Interviewer: A tryptophan on a helix marks this site on our target, a bacterial ABM domain-containing protein. The binder is a nanobody, numbered sequentially along its chain.

The target sequence: MPEYFRFVRITFDPSKYDAMMAHADSQVERIKGVPGVRAVRTVRVAENQTITIGRYDSKEAWEASAEQIASIWSGFAEFMTEEAYTRDGDMVWSYDRE

The starting nanobody: QVQLQESGGGLVQPGGSLRLSCAASGRLSNRITFSWFRQAPGKEREFVAVANSGSGSPFYADSVQGRFTVSRDDAKNTVYLQMNSLKPEDTAVYYCAILQLIGGTYFKFYWGQGTQVTVSS

Predicted starting complex, target first:
Amino acid sequence: MPEYFRFVRITFDPSKYDAMMAHADSQVERIKGVPGVRAVRTVRVAENQTITIGRYDSKEAWEASAEQIASIWSGFAEFMTEEAYTRDGDMVWSYDRE
Amino acid sequence: QVQLQESGGGLVQPGGSLRLSCAASGRLSNRITFSWFRQAPGKEREFVAVANSGSGSPFYADSVQGRFTVSRDDAKNTVYLQMNSLKPEDTAVYYCAILQLIGGTYFKFYWGQGTQVTVSS
């Protein structure tokens, strides 16, 4: 089963960036409790936008985790200025230097 | 296209209890999460609780852990917030919010209009 990736771009109020990142830090234990999640990374791609990249064991692992992940995202609503944009798919090619 | 109606706010003495309700209607998906936020005068809106969704447990802000209990009635698309051992610091407008998860790819938030809770001593 290929690993599965989700990309969530949020648009937020830049004046609340530090508060948003502090909230994200407070959610680490909830993220650890999601059994199919292998990694979560957030990159700031614009002054007012981040992309959060979630890596899952499989599409089925994502689907089994979707409600727990949505519960974690619900706490970010106060920072957002518009609806989140999402994409997801199977990992079809990869390279890691080791 | 989604409506949220909160109720149950009011005036209560410290140590008292209130139960808030929020009914969701309109075009609802079969995978929604319910959460509560609050905003005290002069402060930013802050997270309070999110109800259990799927196999995940409810989650609470530290300031209300052990005193508040969130629950849901899926047949009525309604979330409740049982607030016990209320303190003056809990005085705020309480907002219901839902997040709809459509096909696992789309997140949409909807907000209620709020209900006032006042804890005075």

How do they meet?

Designer: Every structure and outcome here is a model's prediction, with nothing measured by experiment. That tryptophan, target Trp73, meets Phe107 of the binder's CDR3. Nearby, binder Phe109 rests against target Ser74, Ala77 and Met80, while CDR2 reaches target Gln27, Arg30 and Glu67. Each mutant is compared with the parent sequence, meaning the best design so far.

Interviewer: What happens with the binder mutations F59W in CDR2 and F109Y in CDR3?

Designer: Computed binding goes down sharply. Binder Phe59 lies against target Gln27 and Arg30, and Phe109 covers a largely nonpolar patch. The mutant has no reliable placement. Extra bulk or the added hydroxyl may interfere, but the effects cannot be separated.

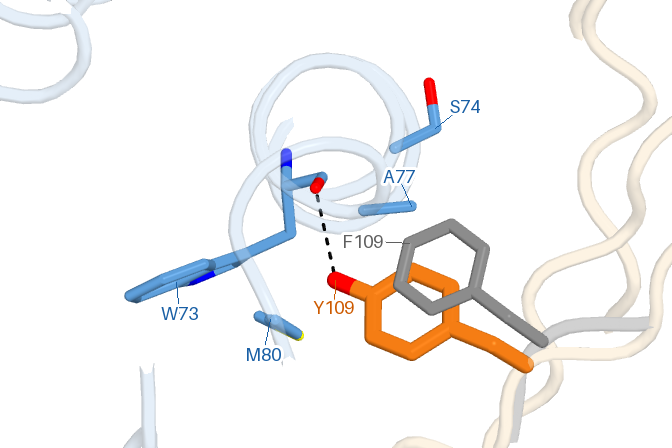
F109Y is shown with the old side chain gray, the new one orange, and target Trp73, Ser74, Ala77 and Met80 blue. The close-ups each come from a single predicted structure, whose polar contacts are dashed; the discussion ignores those that don't recur across predictions.

Interviewer: And G54V with F59M, both in CDR2?

Designer: The predicted effect is strongly negative. In the parent sequence, the Gly54 backbone hydrogen-bonds to target Glu67. Valine may strain that loop, while methionine removes the flat ring beside target Arg30. The mutant's position is too uncertain to confirm either idea.

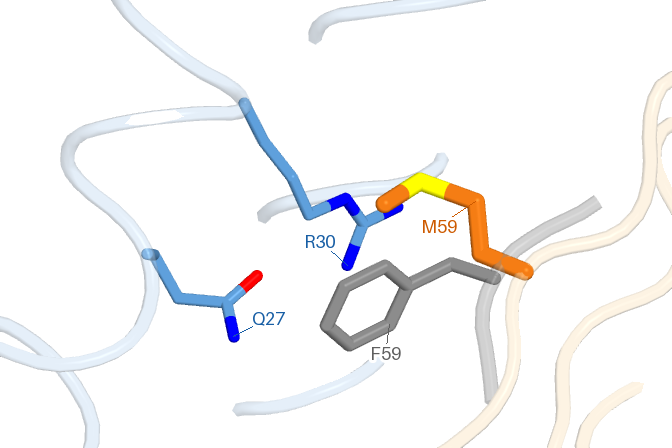
F59M is shown beside target Gln27 and Arg30.

Interviewer: What about T105D with F109W in CDR3?

Designer: That pair is computed to be unfavorable. Binder Thr105 bonds to target Thr86 through its backbone. Aspartate adds a charge there, and tryptophan enlarges the ring facing target Ala77, but no dependable new contacts show which matters.

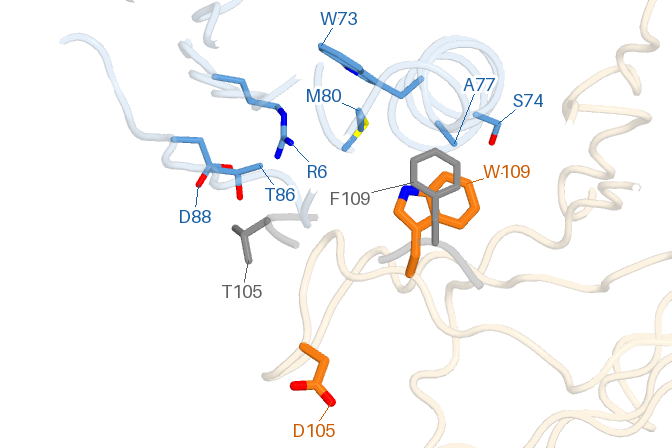
F109W and T105D are shown with target Trp73, Ser74, Ala77, Met80 and Thr86.

Interviewer: Suppose F59W comes with F109L?

Designer: Computed binding goes far down, and the binder cannot be placed with confidence. Leucine keeps position 109 hydrophobic but may cover target Ala77 and Met80 less fully. The tryptophan at binder position 59 could equally be responsible.

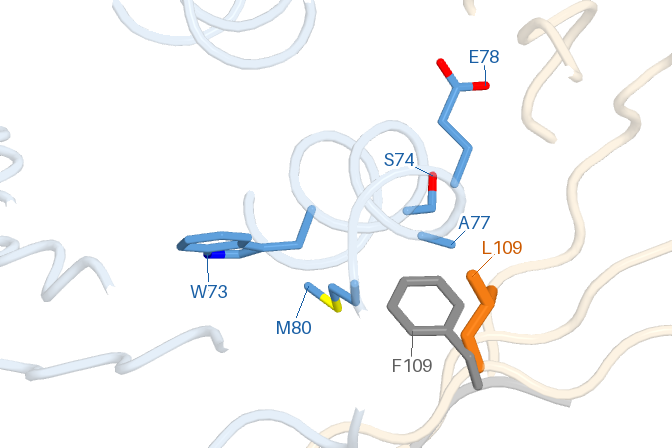
F109L is overlaid on the parent's pose near target Ser74, Ala77 and Met80.

Interviewer: How does G54S do alone?

Designer: Its predicted effect is negative. No clear arrangement emerges to show whether the backbone bond to target Glu67 survives. Together with the valine mutant, this suggests that the loop needs glycine's small size or backbone freedom.

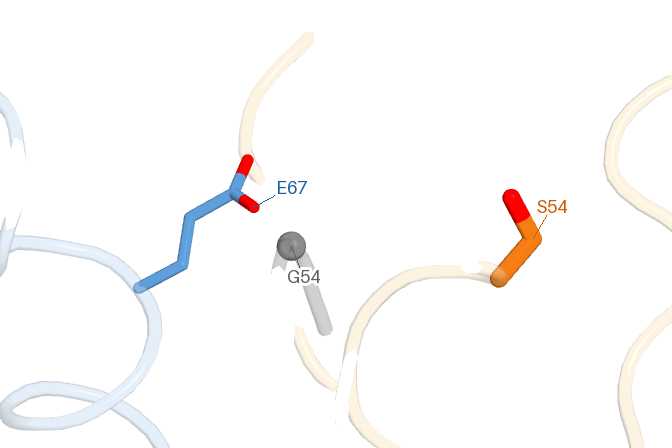
G54S is overlaid on the parent's pose beside target Glu67.

Interviewer: What do L99Y and F107W do in CDR3?

Designer: They are computed to be highly unfavorable. Binder Leu99 sits against target Ala70 and Ser74, close to where binder Phe107 meets the target's tryptophan. Enlarging both may crowd the helix, though the new contacts are unresolved.

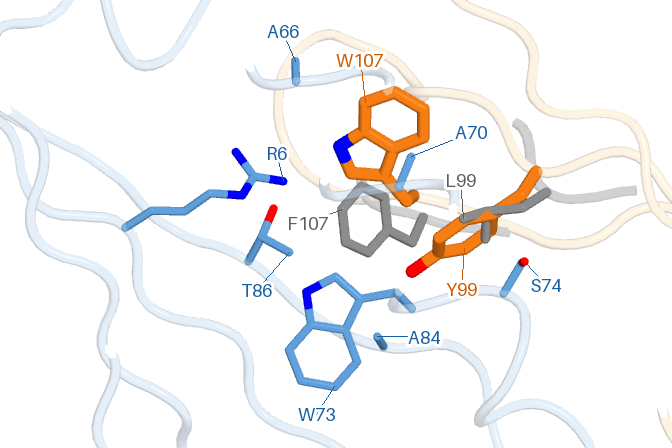
F107W and L99Y are shown with target Ala70, Trp73, Ser74 and Ala84.

Interviewer: And L99F with Y106F, in the same loop?

Designer: Computed binding goes down steeply, with no trustworthy pose. Binder Tyr106 only grazes target Ala84 and Thr86. Losing its hydroxyl could matter, or a rigid ring may fit poorly in Leu99's place against the target helix.

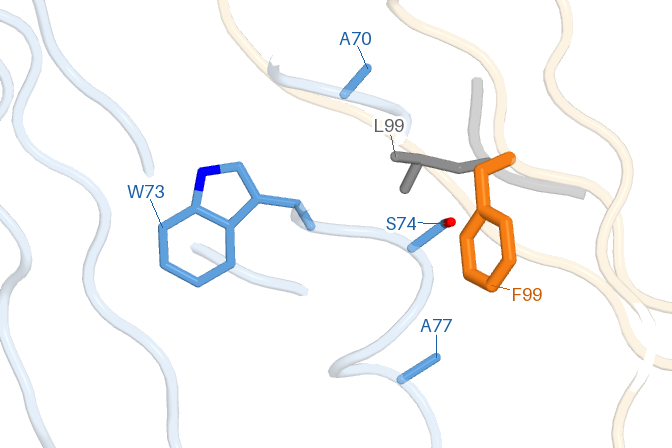
L99F is shown with target Ala70, Trp73, Ser74 and Ala77.

Interviewer: What about Y106N with F107M?

Designer: Computed binding goes up, and this mutant becomes the parent sequence. Binder Met107 keeps the contact with target Trp73 and adds target Val8, on a strand. A flexible side chain may reach where a ring cannot. Binder Asn106 only brushes target Thr86, while framework Phe47 gains contact with target His23. The gain belongs to the pair, since neither mutation is isolated.

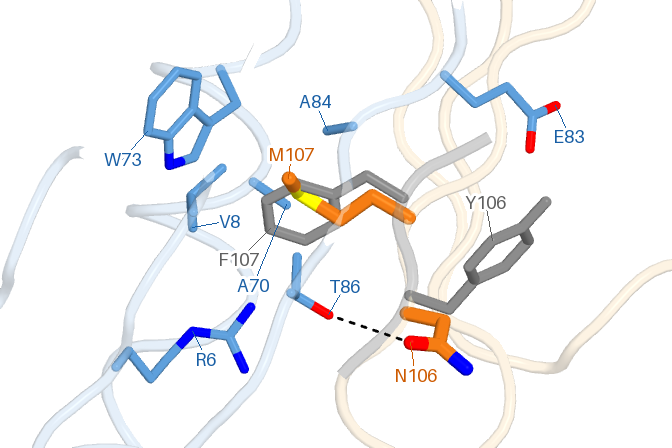
F107M and Y106N are shown with target Val8, Trp73, Glu83, Ala84 and Thr86.

Interviewer: How does F59E fare?

Designer: The predicted effect is strongly negative. Glutamate might seem a natural partner for target Arg30, but no stable placement supports a salt bridge. The binder probably gains more from an aromatic face against target Gln27 and Arg30 than from a charge.

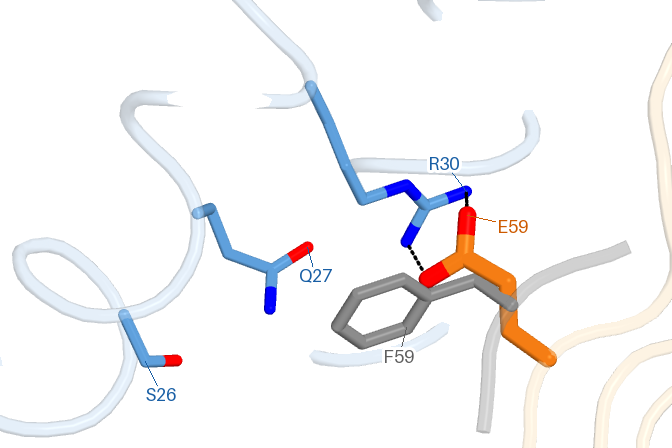
F59E is shown beside target Ser26, Gln27 and Arg30.

Interviewer: And R31I in CDR1 with F109R?

Designer: This mutant is computed to be very unfavorable, and its pose is uncertain. Binder Arg31 only skims target Glu63, Ala66 and Glu67. A plausible cost is the new charge at binder position 109, facing the target's nonpolar Ala77 and Met80.

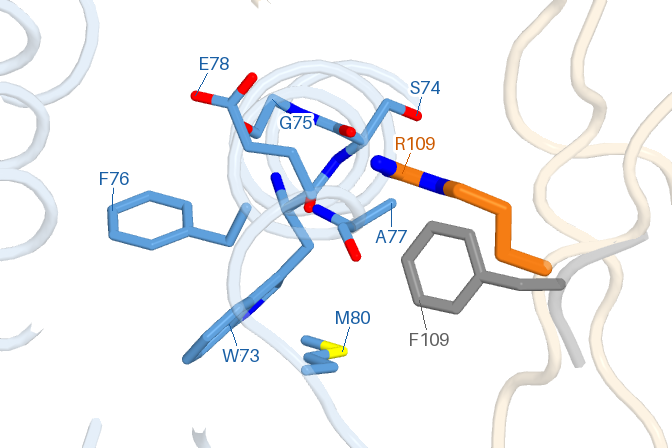
F109R is overlaid on the parent's pose near target Ser74, Ala77, Glu78 and Met80.

Interviewer: Suppose R31I comes with F59Y?

Designer: The predicted effect is positive, so both mutations enter the parent sequence. Binder Tyr59 keeps a ring against target Arg30 and hydrogen-bonds to target Gln27, while binder Ile31 makes no lasting contact. That points toward the tyrosine without proving it.

Elsewhere, binder Asn52 and Asn106 gain hydrogen bonds to target Ser71 and Glu83 respectively, and framework Phe37 reaches target Ala77. The binder gives up Lys108's salt bridge to target Glu83, Glu46's backbone bond to target Glu78 and Phe47's contact with target His23.

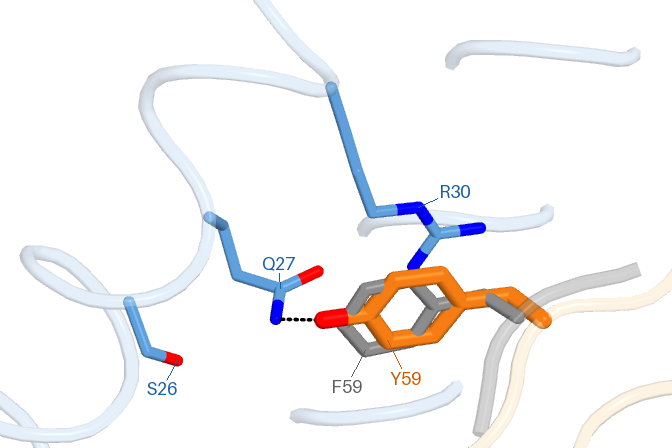
F59Y is shown beside target Ser26, Gln27 and Arg30.

Interviewer: What follows from S53P in CDR2 with F109W?

Designer: Computed binding goes down a long way. Binder Ser53 hydrogen-bonds to target Glu67, and proline has no donor to replace it. Tryptophan may also crowd the patch around target Ala77. Without a reliable pose, both remain suspects.

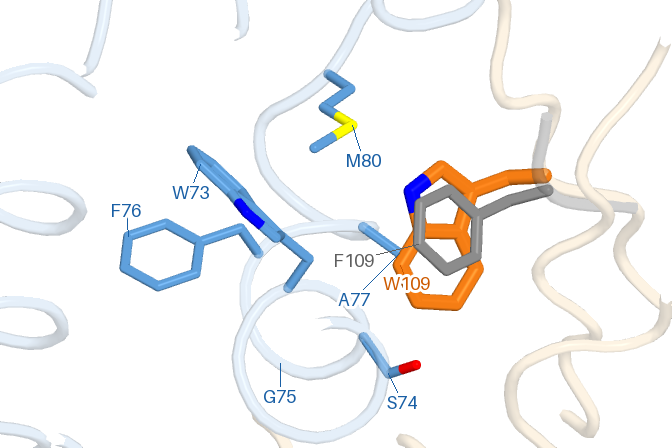
F109W is overlaid on the parent's pose near target Trp73, Ser74, Ala77 and Met80.

Interviewer: How about L99V alone?

Designer: It is computed to be highly unfavorable, with no settled placement. Binder Leu99 now makes only faint contact with target Ala70 and Ser74, so the contacts don't explain so large a loss. Given the aromatic mutants too, leucine's particular shape may support CDR3.

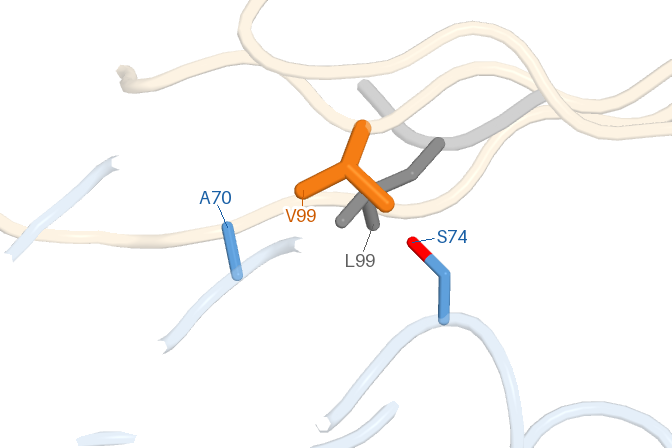
L99V is shown beside target Ala70 and Ser74.

Interviewer: And N106L?

Designer: Computed binding goes down sharply. In the parent sequence, Asn106 lies along target Ala84 and Tyr85 and hydrogen-bonds to the target's Glu83 and Thr86 backbone. Leucine holds none of these contacts steadily, probably because it lacks the polar amide. Binder Ile32 gains target Ala70, but binder Met107 loses target Val8, and framework Trp111 loses target Glu78.

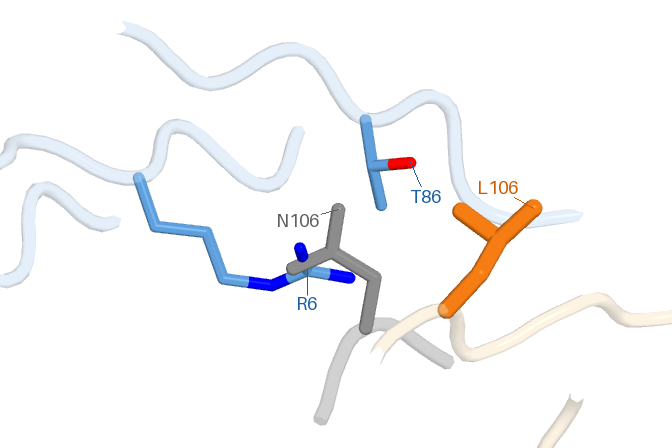
N106L is shown near target Arg6 and Thr86, with the parent overlaid on the mutant's pose.

Interviewer: What about T33N in CDR1 with M107F?

Designer: The predicted effect is large and negative. Binder Thr33 hydrogen-bonds to target Ser74, while binder Met107 nestles among target Val8, Trp73 and Ala84, pairing its backbone with that alanine's. Asparagine may misplace the first bond, or the restored ring may disturb the strand pairing. The mutant's own contacts are unclear.

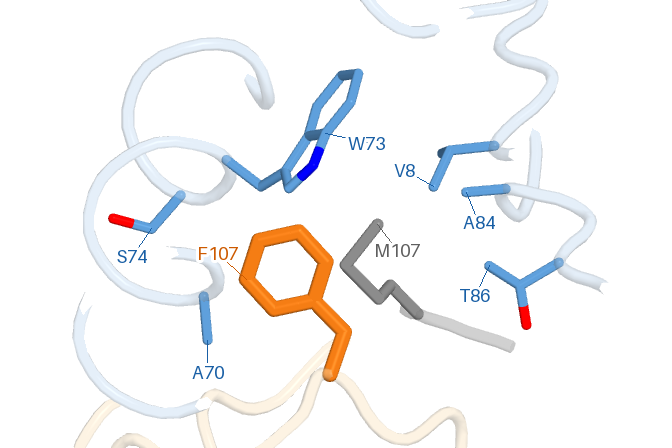
M107F is shown with target Val8, Trp73, Ala84 and Thr86.

Interviewer: What does S35T do in CDR1?

Designer: Computed binding goes up greatly, and the mutation joins the parent sequence. Binder Ser35 hardly reaches target Ser74, whereas threonine sits against it. Framework Phe47 also regains target His23. The added methyl group likely fills a small gap while the hydroxyl is retained.

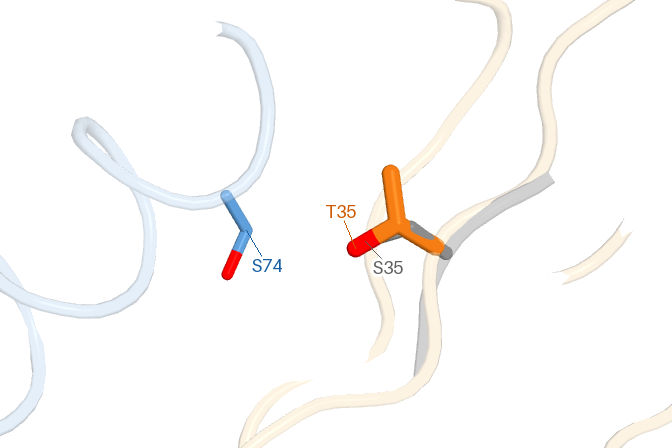
S35T is shown beside target Ser74.

Interviewer: And T35H at that position?

Designer: It is computed to be very unfavorable. Threonine's fit against target Ser74 gives way to an uncertain pose. A space that accepts a methyl group is probably too tight for histidine's ring.

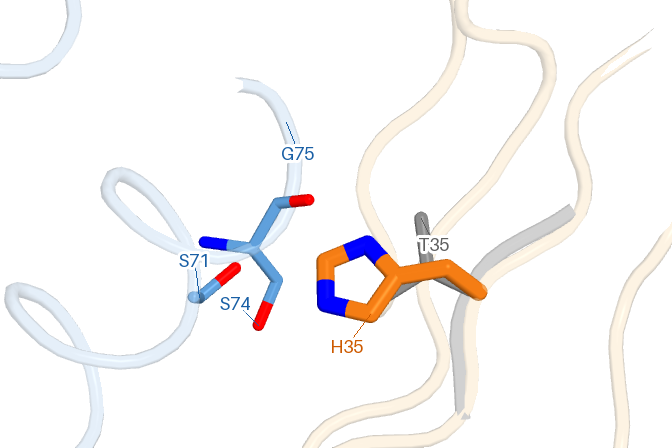
T35H is overlaid on the parent's pose near target Ser71, Ser74 and Gly75.

Interviewer: How does I32S in CDR1 fare with F109M?

Designer: The predicted effect is strongly negative, with no dependable placement. Binder Ile32 has only a glancing contact with target Ala70, though it may support its own loop. Methionine may lack the broad face that phenylalanine offers target Ser74, Ala77 and Met80. Either could contribute.

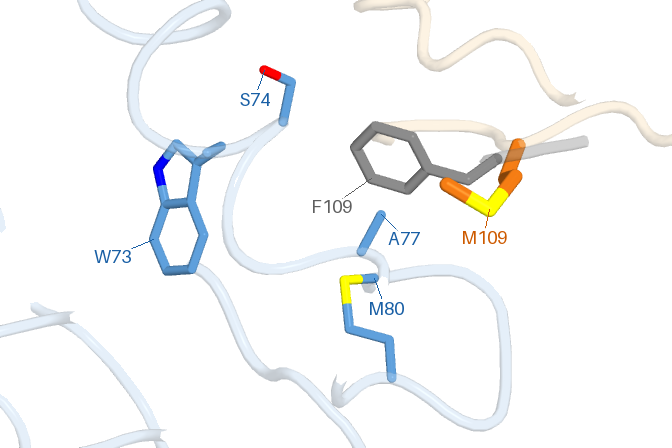
F109M is shown with target Trp73, Ser74, Ala77 and Met80.

Interviewer: Which design is best overall?

Designer: The one carrying R31I, S35T, F59Y, Y106N and F107M. Its computed binding is far above the starting nanobody's, and its interface is confidently predicted.

Its sequence: QVQLQESGGGLVQPGGSLRLSCAASGRLSNIITFTWFRQAPGKEREFVAVANSGSGSPYYADSVQGRFTVSRDDAKNTVYLQMNSLKPEDTAVYYCAILQLIGGTNMKFYWGQGTQVTVSS

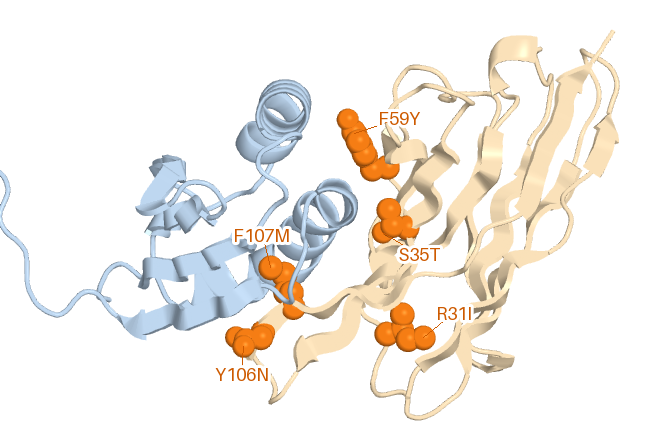
The whole final complex is shown with the target pale blue, the binder pale orange, and side chains that differ from the start as orange spheres.

Interviewer: So what does this target want from a binder?

Designer: Along the target's strands, the predictions favor a polar residue beside a flexible hydrophobic one. Binder Asn106 bonds to target Glu83 and Thr86, and binder Met107 fits among target Val8, Trp73, Ala84 and Thr86. At target Ser74, on the helix, they favor small hydroxyl-bearing side chains, binder Thr33 and Thr35.

Aromatic residues carry much of the rest. Binder Phe109 covers target Ser74, Ala77 and Met80, with framework Phe37, Phe47 and Trp111 spread around target Gly75, Ala77 and Glu78. Binder Tyr59 lies against target Arg30, although its bond to target Gln27 is not evident in the final complex. Binder Asn52 and Ser53 supply hydrogen bonds to target Ser71 and Glu67.

The predictions favor keeping the binder's Gly54 and Leu99, and avoiding a negative charge at 59, a ring at 35 or a purely hydrophobic side chain at 106. They also favor keeping Phe109, with less certainty, because every replacement there comes with a second mutation.